The starting design is a nanobody (VHH) directed at a bacterial iron-containing alcohol dehydrogenase.

Target sequence: MLVNPDDTEARGDFAWAATMALNGLTHVGTFGLSFPNHMIEHAMGAVCDVPHGAGLSVVMPAWMTWFKERNRPQFERFAKEIFGLNTAEEGIAALKAWFDKIGTPTSLAQLNISGSVLEQVIDTAAKDAVYKQLDDVYTREAIAEIFALAK

Starting binder: QVQLAESGGGLVQAGGSLRLSCAASGRTSSIFGMGWFRQAPGKERDFVAGIFWNSGSTYYADSVKGRFTITRDNYKNTLYLQMDSLKPEDTAVYYCKGLYVNRERLDVDAVWGQGTLVTVSS

Nothing here has been assayed: the structures and all effects on binding are a model's predictions. Residues are numbered sequentially along each chain, not by an antibody scheme.

The binder uses both its framework and its CDR loops. Its Phe32, Phe47, Phe52, Tyr59 and Leu99 cover a hydrophobic target patch around Trp16, Met20, Phe83 and Trp98, while Leu106 and Val108 in CDR3 lie against the target helix carrying Ala93 and Ala97. Framework Arg45 makes backbone hydrogen bonds to target Thr8 and Glu9, and binder Lys97 and Asp109 form salt bridges with target Asp13 and Lys101, respectively.

Each variant is built on the template, the best design so far.

## Variant 1: F52M

Does F52M undermine what the starting design already does well?

Prediction: No, it builds on it, with a large gain in modelled binding. In CDR2, Phe52 rests on target Met20, Ile82 and Trp98. Met52 keeps these partners and adds Trp16, perhaps because a flexible chain fits between the tryptophans better than a rigid ring. Elsewhere, binder Arg45 gains a salt bridge to target Glu9 and binder Val108 reaches target Lys101, while binder Tyr59 leaves Met20. F52M is carried forward.

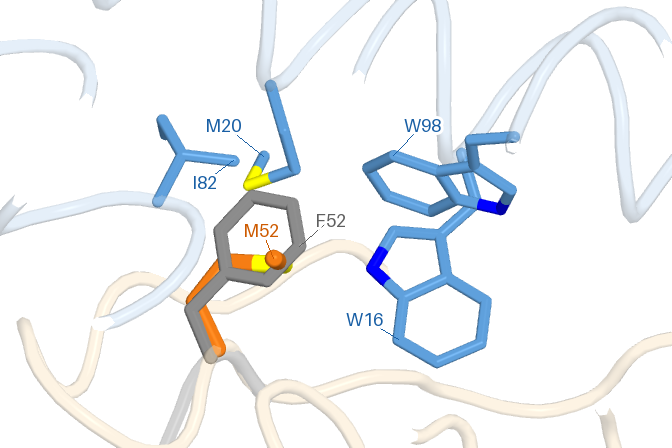
F52M, with the old side chain in gray, the new one in orange, and target Trp16, Met20, Ile82 and Trp98 in blue. Dashes in these pictures mark polar contacts in a single prediction; the text goes by what most predictions agree on, which may be fewer bonds.

## Variant 2: L106Y

Does L106Y bring about stronger binding than the template's?

Prediction: No, computed binding weakens sharply. Leu106 in CDR3 nestles against target Leu85, Glu90 and Ala93, whereas Tyr106 only grazes Glu90. Binder Arg103 also loses its packing against Leu85. The long, flat ring probably cannot settle where the compact leucine does.

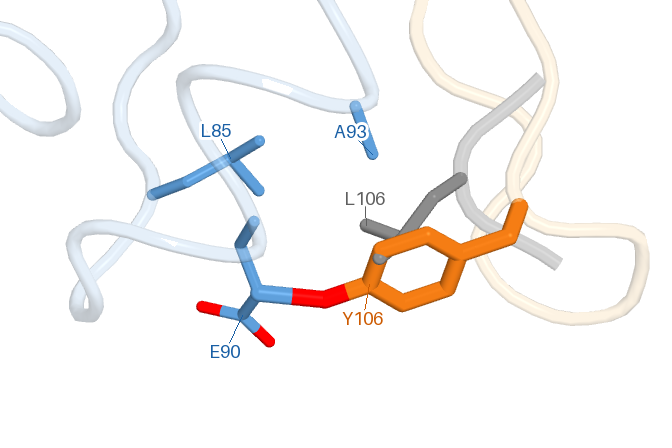
L106Y beside target Leu85, Glu90 and Ala93.

## Variant 3: S55G

Which binds the target more tightly, the S55G variant or the template?

Prediction: The template is expected to. Ser55 in CDR2 brushes target Glu81, and Gly55 makes no lasting contact. Binder Ser57 picks up target Met20, and binder Val101 replaces Leu106 against target Leu85. These shifts do not clearly explain the loss, though glycine may loosen the loop.

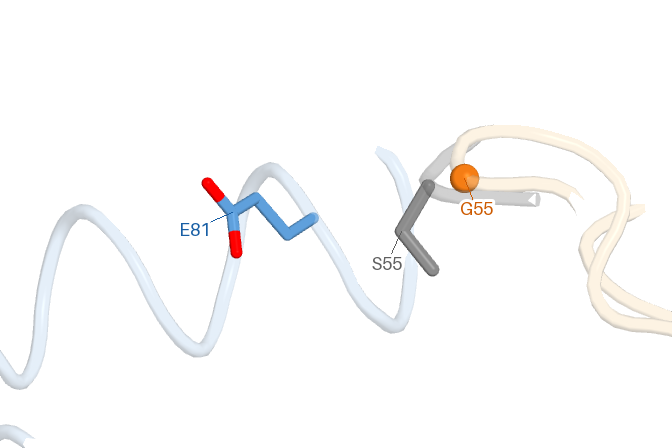
S55G near target Glu81.

## Variant 4: G33S

What does G33S do to binding?

Prediction: It severely impairs modelled binding. Gly33 in CDR1 lies just within reach of target Trp16. The serine variant cannot be placed reliably, so its contacts are unknown. There may be too little room beside the tryptophan for even a small side chain.

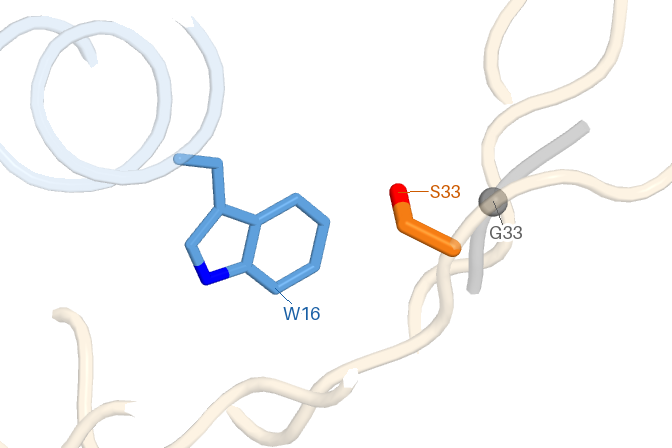
G33S next to target Trp16.

## Variant 5: L106R

Does L106R help or hurt?

Prediction: It hurts badly. The binder's leucine sits on target Leu85, Glu90 and Ala93, but Arg106 finds no stable partner, despite the negative charge on Glu90. Binder Arg103 loses its hydrogen bond to the target's Gly84 backbone, and binder Val108 parts from target Lys101. As with tyrosine, giving up compact nonpolar packing seems to unsettle neighbouring CDR3 residues.

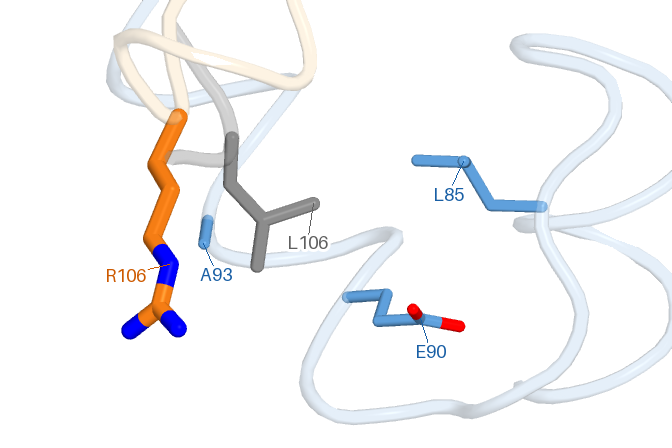
L106R with target Leu85, Glu90 and Ala93.

## Variant 6: N54K

Does the N54K variant gain or lose affinity for the target?

Prediction: It loses computed affinity. Asn54 in CDR2 skims the target from Lys80 through Gly84. Lys54 stays in light contact with Lys80, Glu81 and Gly84 but forms no salt bridge with the glutamate. A short, neutral side chain may suit this edge better, although such faint contacts are thin evidence.

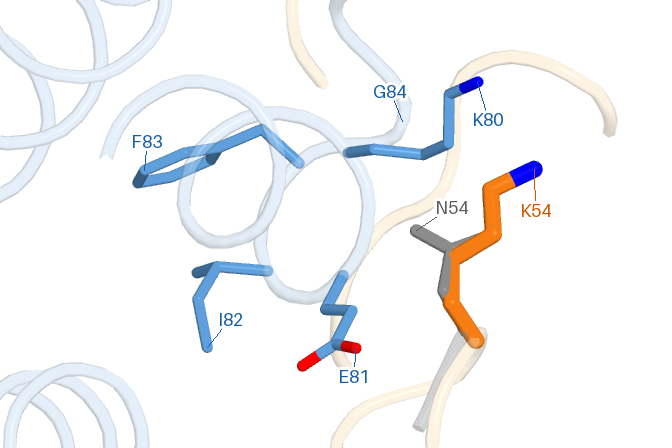
N54K along target Lys80 to Gly84.

## Variant 7: V108A

Does V108A undermine what the template already does well?

Prediction: Yes, it greatly undermines it. Val108 in CDR3 fits against target Ala97, Trp98 and Lys101, and with alanine no dependable binding arrangement emerges. Trimming away two methyl groups plausibly leaves a hydrophobic space underfilled.

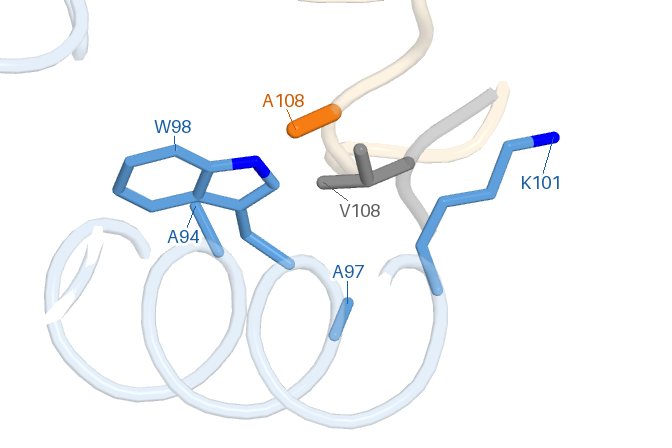
V108A facing target Ala94, Ala97, Trp98 and Lys101.

## Variant 8: F32Y

Does F32Y make binding stronger than in the template?

Prediction: No, binding is expected to be far weaker. Phe32 in CDR1 lies against the rings of target Phe83 and Trp98. Tyrosine adds only a hydroxyl, yet the binder's position becomes uncertain. That group may crowd the site, or be buried without a hydrogen-bond partner to replace water.

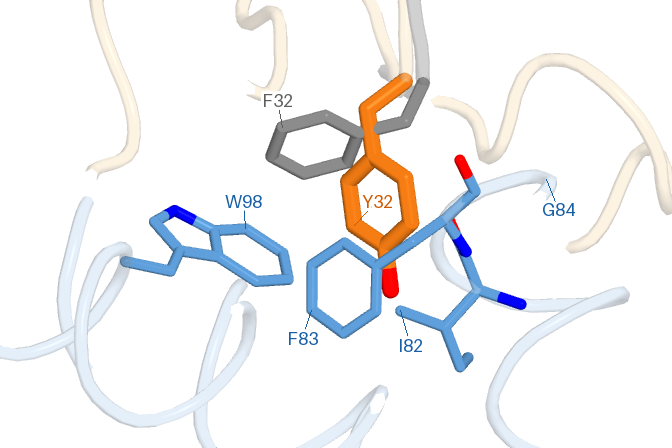
F32Y laid onto the template's pose, with target Ile82, Phe83, Gly84 and Trp98.

## Variant 9: S55D

Comparing the S55D variant with the template, which binds more tightly?

Prediction: The template, by a wide computed margin. Binder Ser55 lightly touches target Glu81, and the aspartate variant yields no trustworthy complex. Repulsion between the acids is a reasonable guess. Since glycine also falls short, serine may additionally help shape the loop.

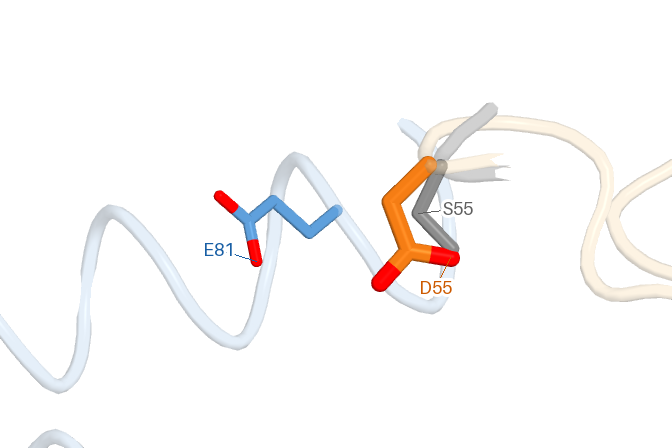
S55D overlaid on the template's pose near target Glu81.

## Variant 10: Y59R

How does Y59R affect binding?

Prediction: It greatly impairs modelled binding. In the template, Tyr59 of CDR2 covers target Ala15, Trp16 and Thr19. Arg59 still lies against Ala15 and Trp16, and it hydrogen-bonds to Thr19. The new bond apparently cannot repay the cost of bringing a charge onto a mostly nonpolar surface.

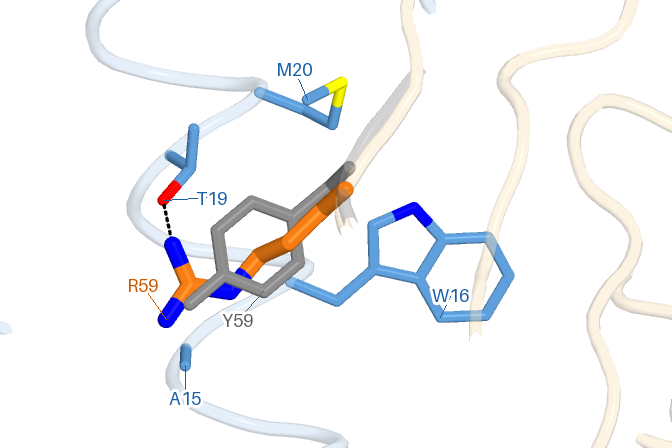
Y59R against target Ala15, Trp16, Thr19 and Met20.

## Variant 11: Y59W

Does Y59W help or hurt?

Prediction: It hurts a great deal. Binder Trp59 retains the tyrosine's contacts with target Trp16 and Thr19 but loses Ala15. The larger ring gains no new partner, which suggests that shape matters more than hydrophobic bulk on this helix.

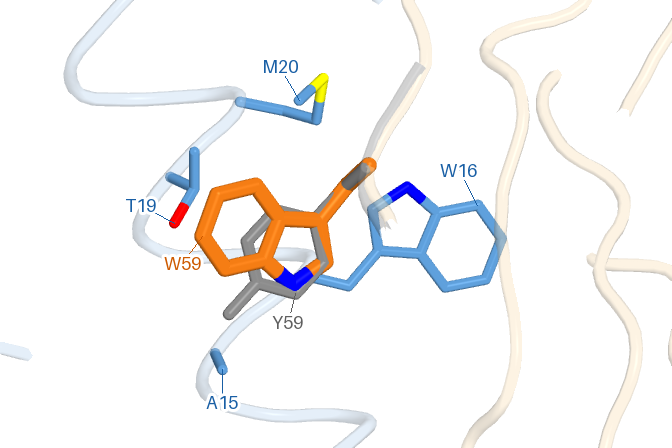
Y59W beside target Ala15, Trp16, Thr19 and Met20.

## Variant 12: V108W

Does the V108W variant gain or lose affinity?

Prediction: It loses much of its computed affinity. Binder Val108 sits among target Ala97, Trp98 and Lys101, whereas the tryptophan variant has no well-defined placement. The indole is probably too large. Together with the alanine result, this points to a narrow size tolerance.

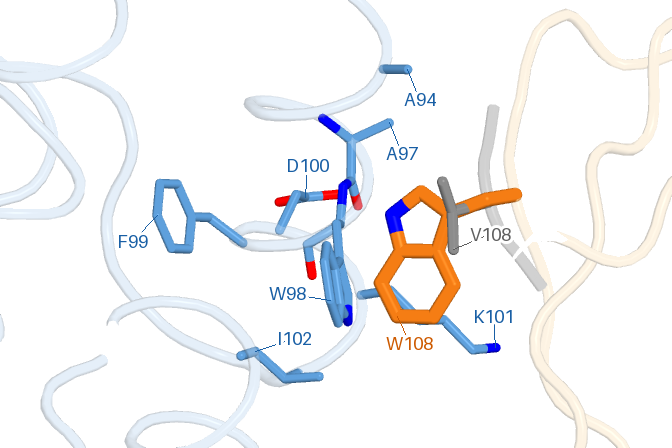
V108W superimposed on the template's pose, with target Ala94 and Ala97 to Ile102.

## Variant 13: F32R

Does F32R undermine the template's hold on the target?

Prediction: Yes, the modelled hold is far weaker. The mutation removes the binder ring that meets target Phe83 and Trp98, and the resulting complex is too uncertain to read. A charged side chain is likely a poor guest in this aromatic cluster.

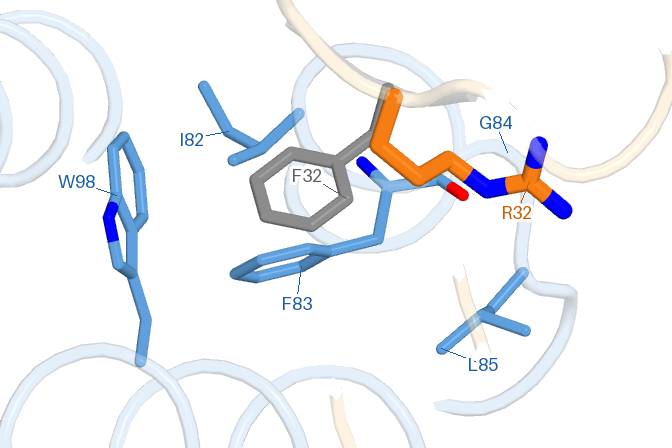
F32R laid onto the template's pose, with target Ile82 to Leu85 and Trp98.

## Variant 14: Y59I

Does Y59I bring about stronger binding than the template's?

Prediction: Yes, stronger binding is expected. Like the tyrosine, binder Ile59 contacts target Trp16 and Thr19, but it trades Ala15 for Met20. Binder Ser57 also settles against Met20. A compact, branched hydrocarbon seems to fit this helix better than tyrosine, tryptophan or arginine. Y59I is carried forward, making the template F52M/Y59I.

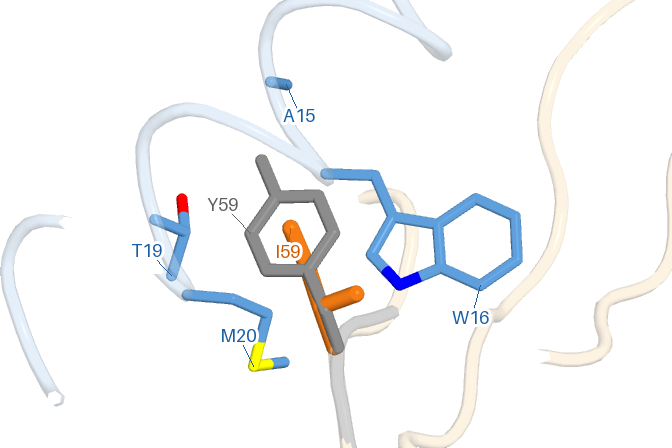
Y59I with target Ala15, Trp16, Thr19 and Met20.

## Variant 15: N54E

Which binds more tightly, the N54E variant or the new template?

Prediction: The template is modelled to bind far more tightly. Binder Asn54 makes only glancing contact with target Lys80 through Gly84, yet glutamate leaves the binder without a reliable position. Repulsion from target Glu81 may contribute. Lysine also loses here, however, so length or charge of either sign may be unwelcome.

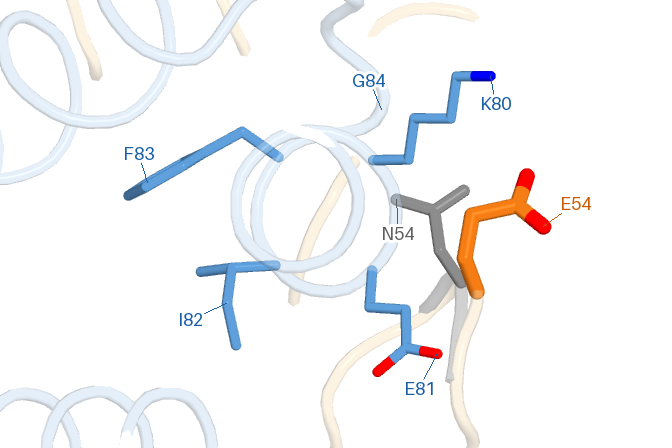
N54E overlaid on the template's pose along target Lys80 to Gly84.

## Variant 16: F32S

What does F32S do to binding?

Prediction: It sharply impairs computed binding. Binder Phe32 spans target Phe83 and Trp98, and no convincing arrangement is found with serine. A small polar group presumably cannot replace that packing. Tyrosine, arginine and serine together suggest a need for a wholly nonpolar side chain of phenylalanine's size.

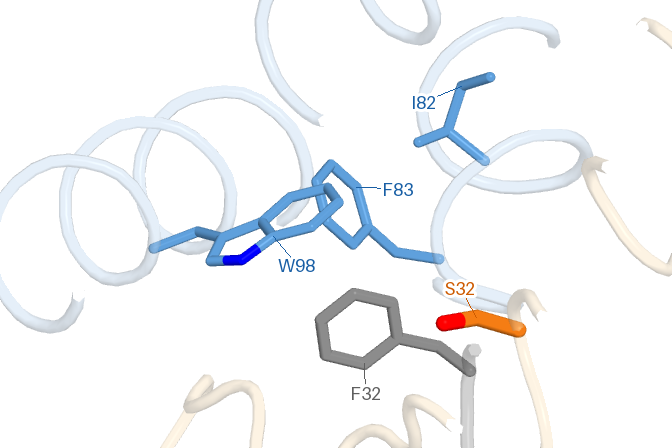
F32S near target Ile82, Phe83 and Trp98.

## Variant 17: M52F

Does M52F help or hurt now that Ile59 is present?

Prediction: It hurts severely. In this template, binder Met52 touches target Trp16, Met20 and Trp98, and restoring phenylalanine exchanges Trp16 for Ile82. The salt bridge from binder Arg45 to target Glu9 disappears, as does the contact of binder Val108 with target Lys101. This mirrors the first variant, so methionine's advantage holds with either tyrosine or isoleucine at position 59.

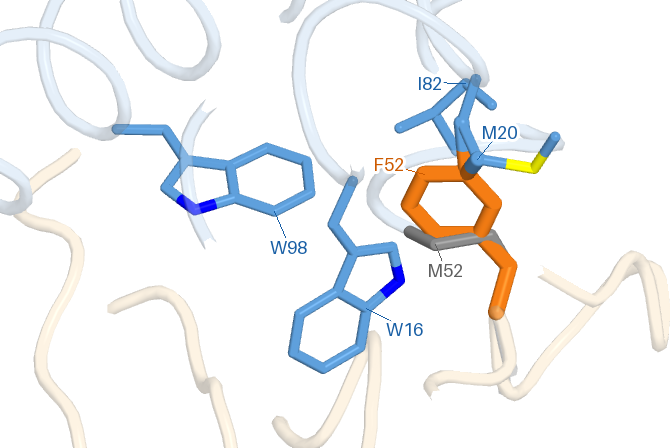
M52F among target Trp16, Met20, Ile82 and Trp98.

## Variant 18: T58H

Does the T58H variant gain or lose affinity?

Prediction: Neither; computed affinity is about the same. Thr58 in CDR2 only grazes target Met20, as does His58, so this side chain probably contributes little to the interface. The template keeps threonine.

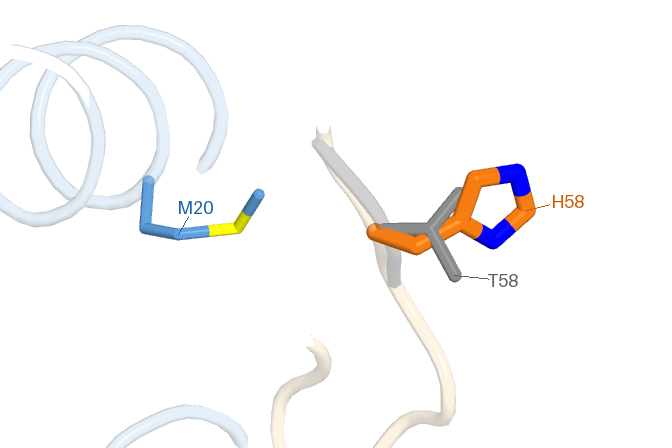
T58H beside target Met20.

## What this target wants

The best design overall is F52M/Y59I, predicted to bind far better than the starting nanobody.

Final binder: QVQLAESGGGLVQAGGSLRLSCAASGRTSSIFGMGWFRQAPGKERDFVAGIMWNSGSTIYADSVKGRFTITRDNYKNTLYLQMDSLKPEDTAVYYCKGLYVNRERLDVDAVWGQGTLVTVSS

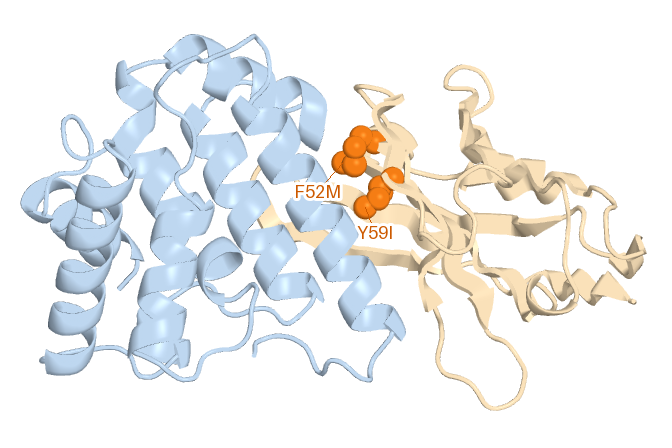
The final complex, with the target in pale blue, the binder in pale orange, and the side chains changed by F52M/Y59I as orange spheres.

The predictions favor closely fitted nonpolar side chains around the target's Trp16, Met20 and Trp98. On the binder, that means flexible methionine at 52, compact isoleucine at 59 and phenylalanine at 32, with glycine preferred to serine at 33. In CDR3, they favor leucine at 106 against target Leu85 and Ala93, and a valine-sized residue at 108 against target Ala97 and Trp98.

Other contacts persist from start to finish, though no mutation tests them. These include the packing of binder Phe47 and Leu99, the backbone hydrogen bonds of binder Arg45, and the salt bridges from binder Lys97 and Asp109 to target Asp13 and Lys101.

At the rim near target Glu81, the predictions favor keeping the binder's small, neutral Asn54 and Ser55, while position 58 tolerates histidine. They argue against added polarity at 32, arginine or bulky rings at 59 and 106, a much smaller or larger residue at 108, charge at 54, and glycine or aspartate at 55.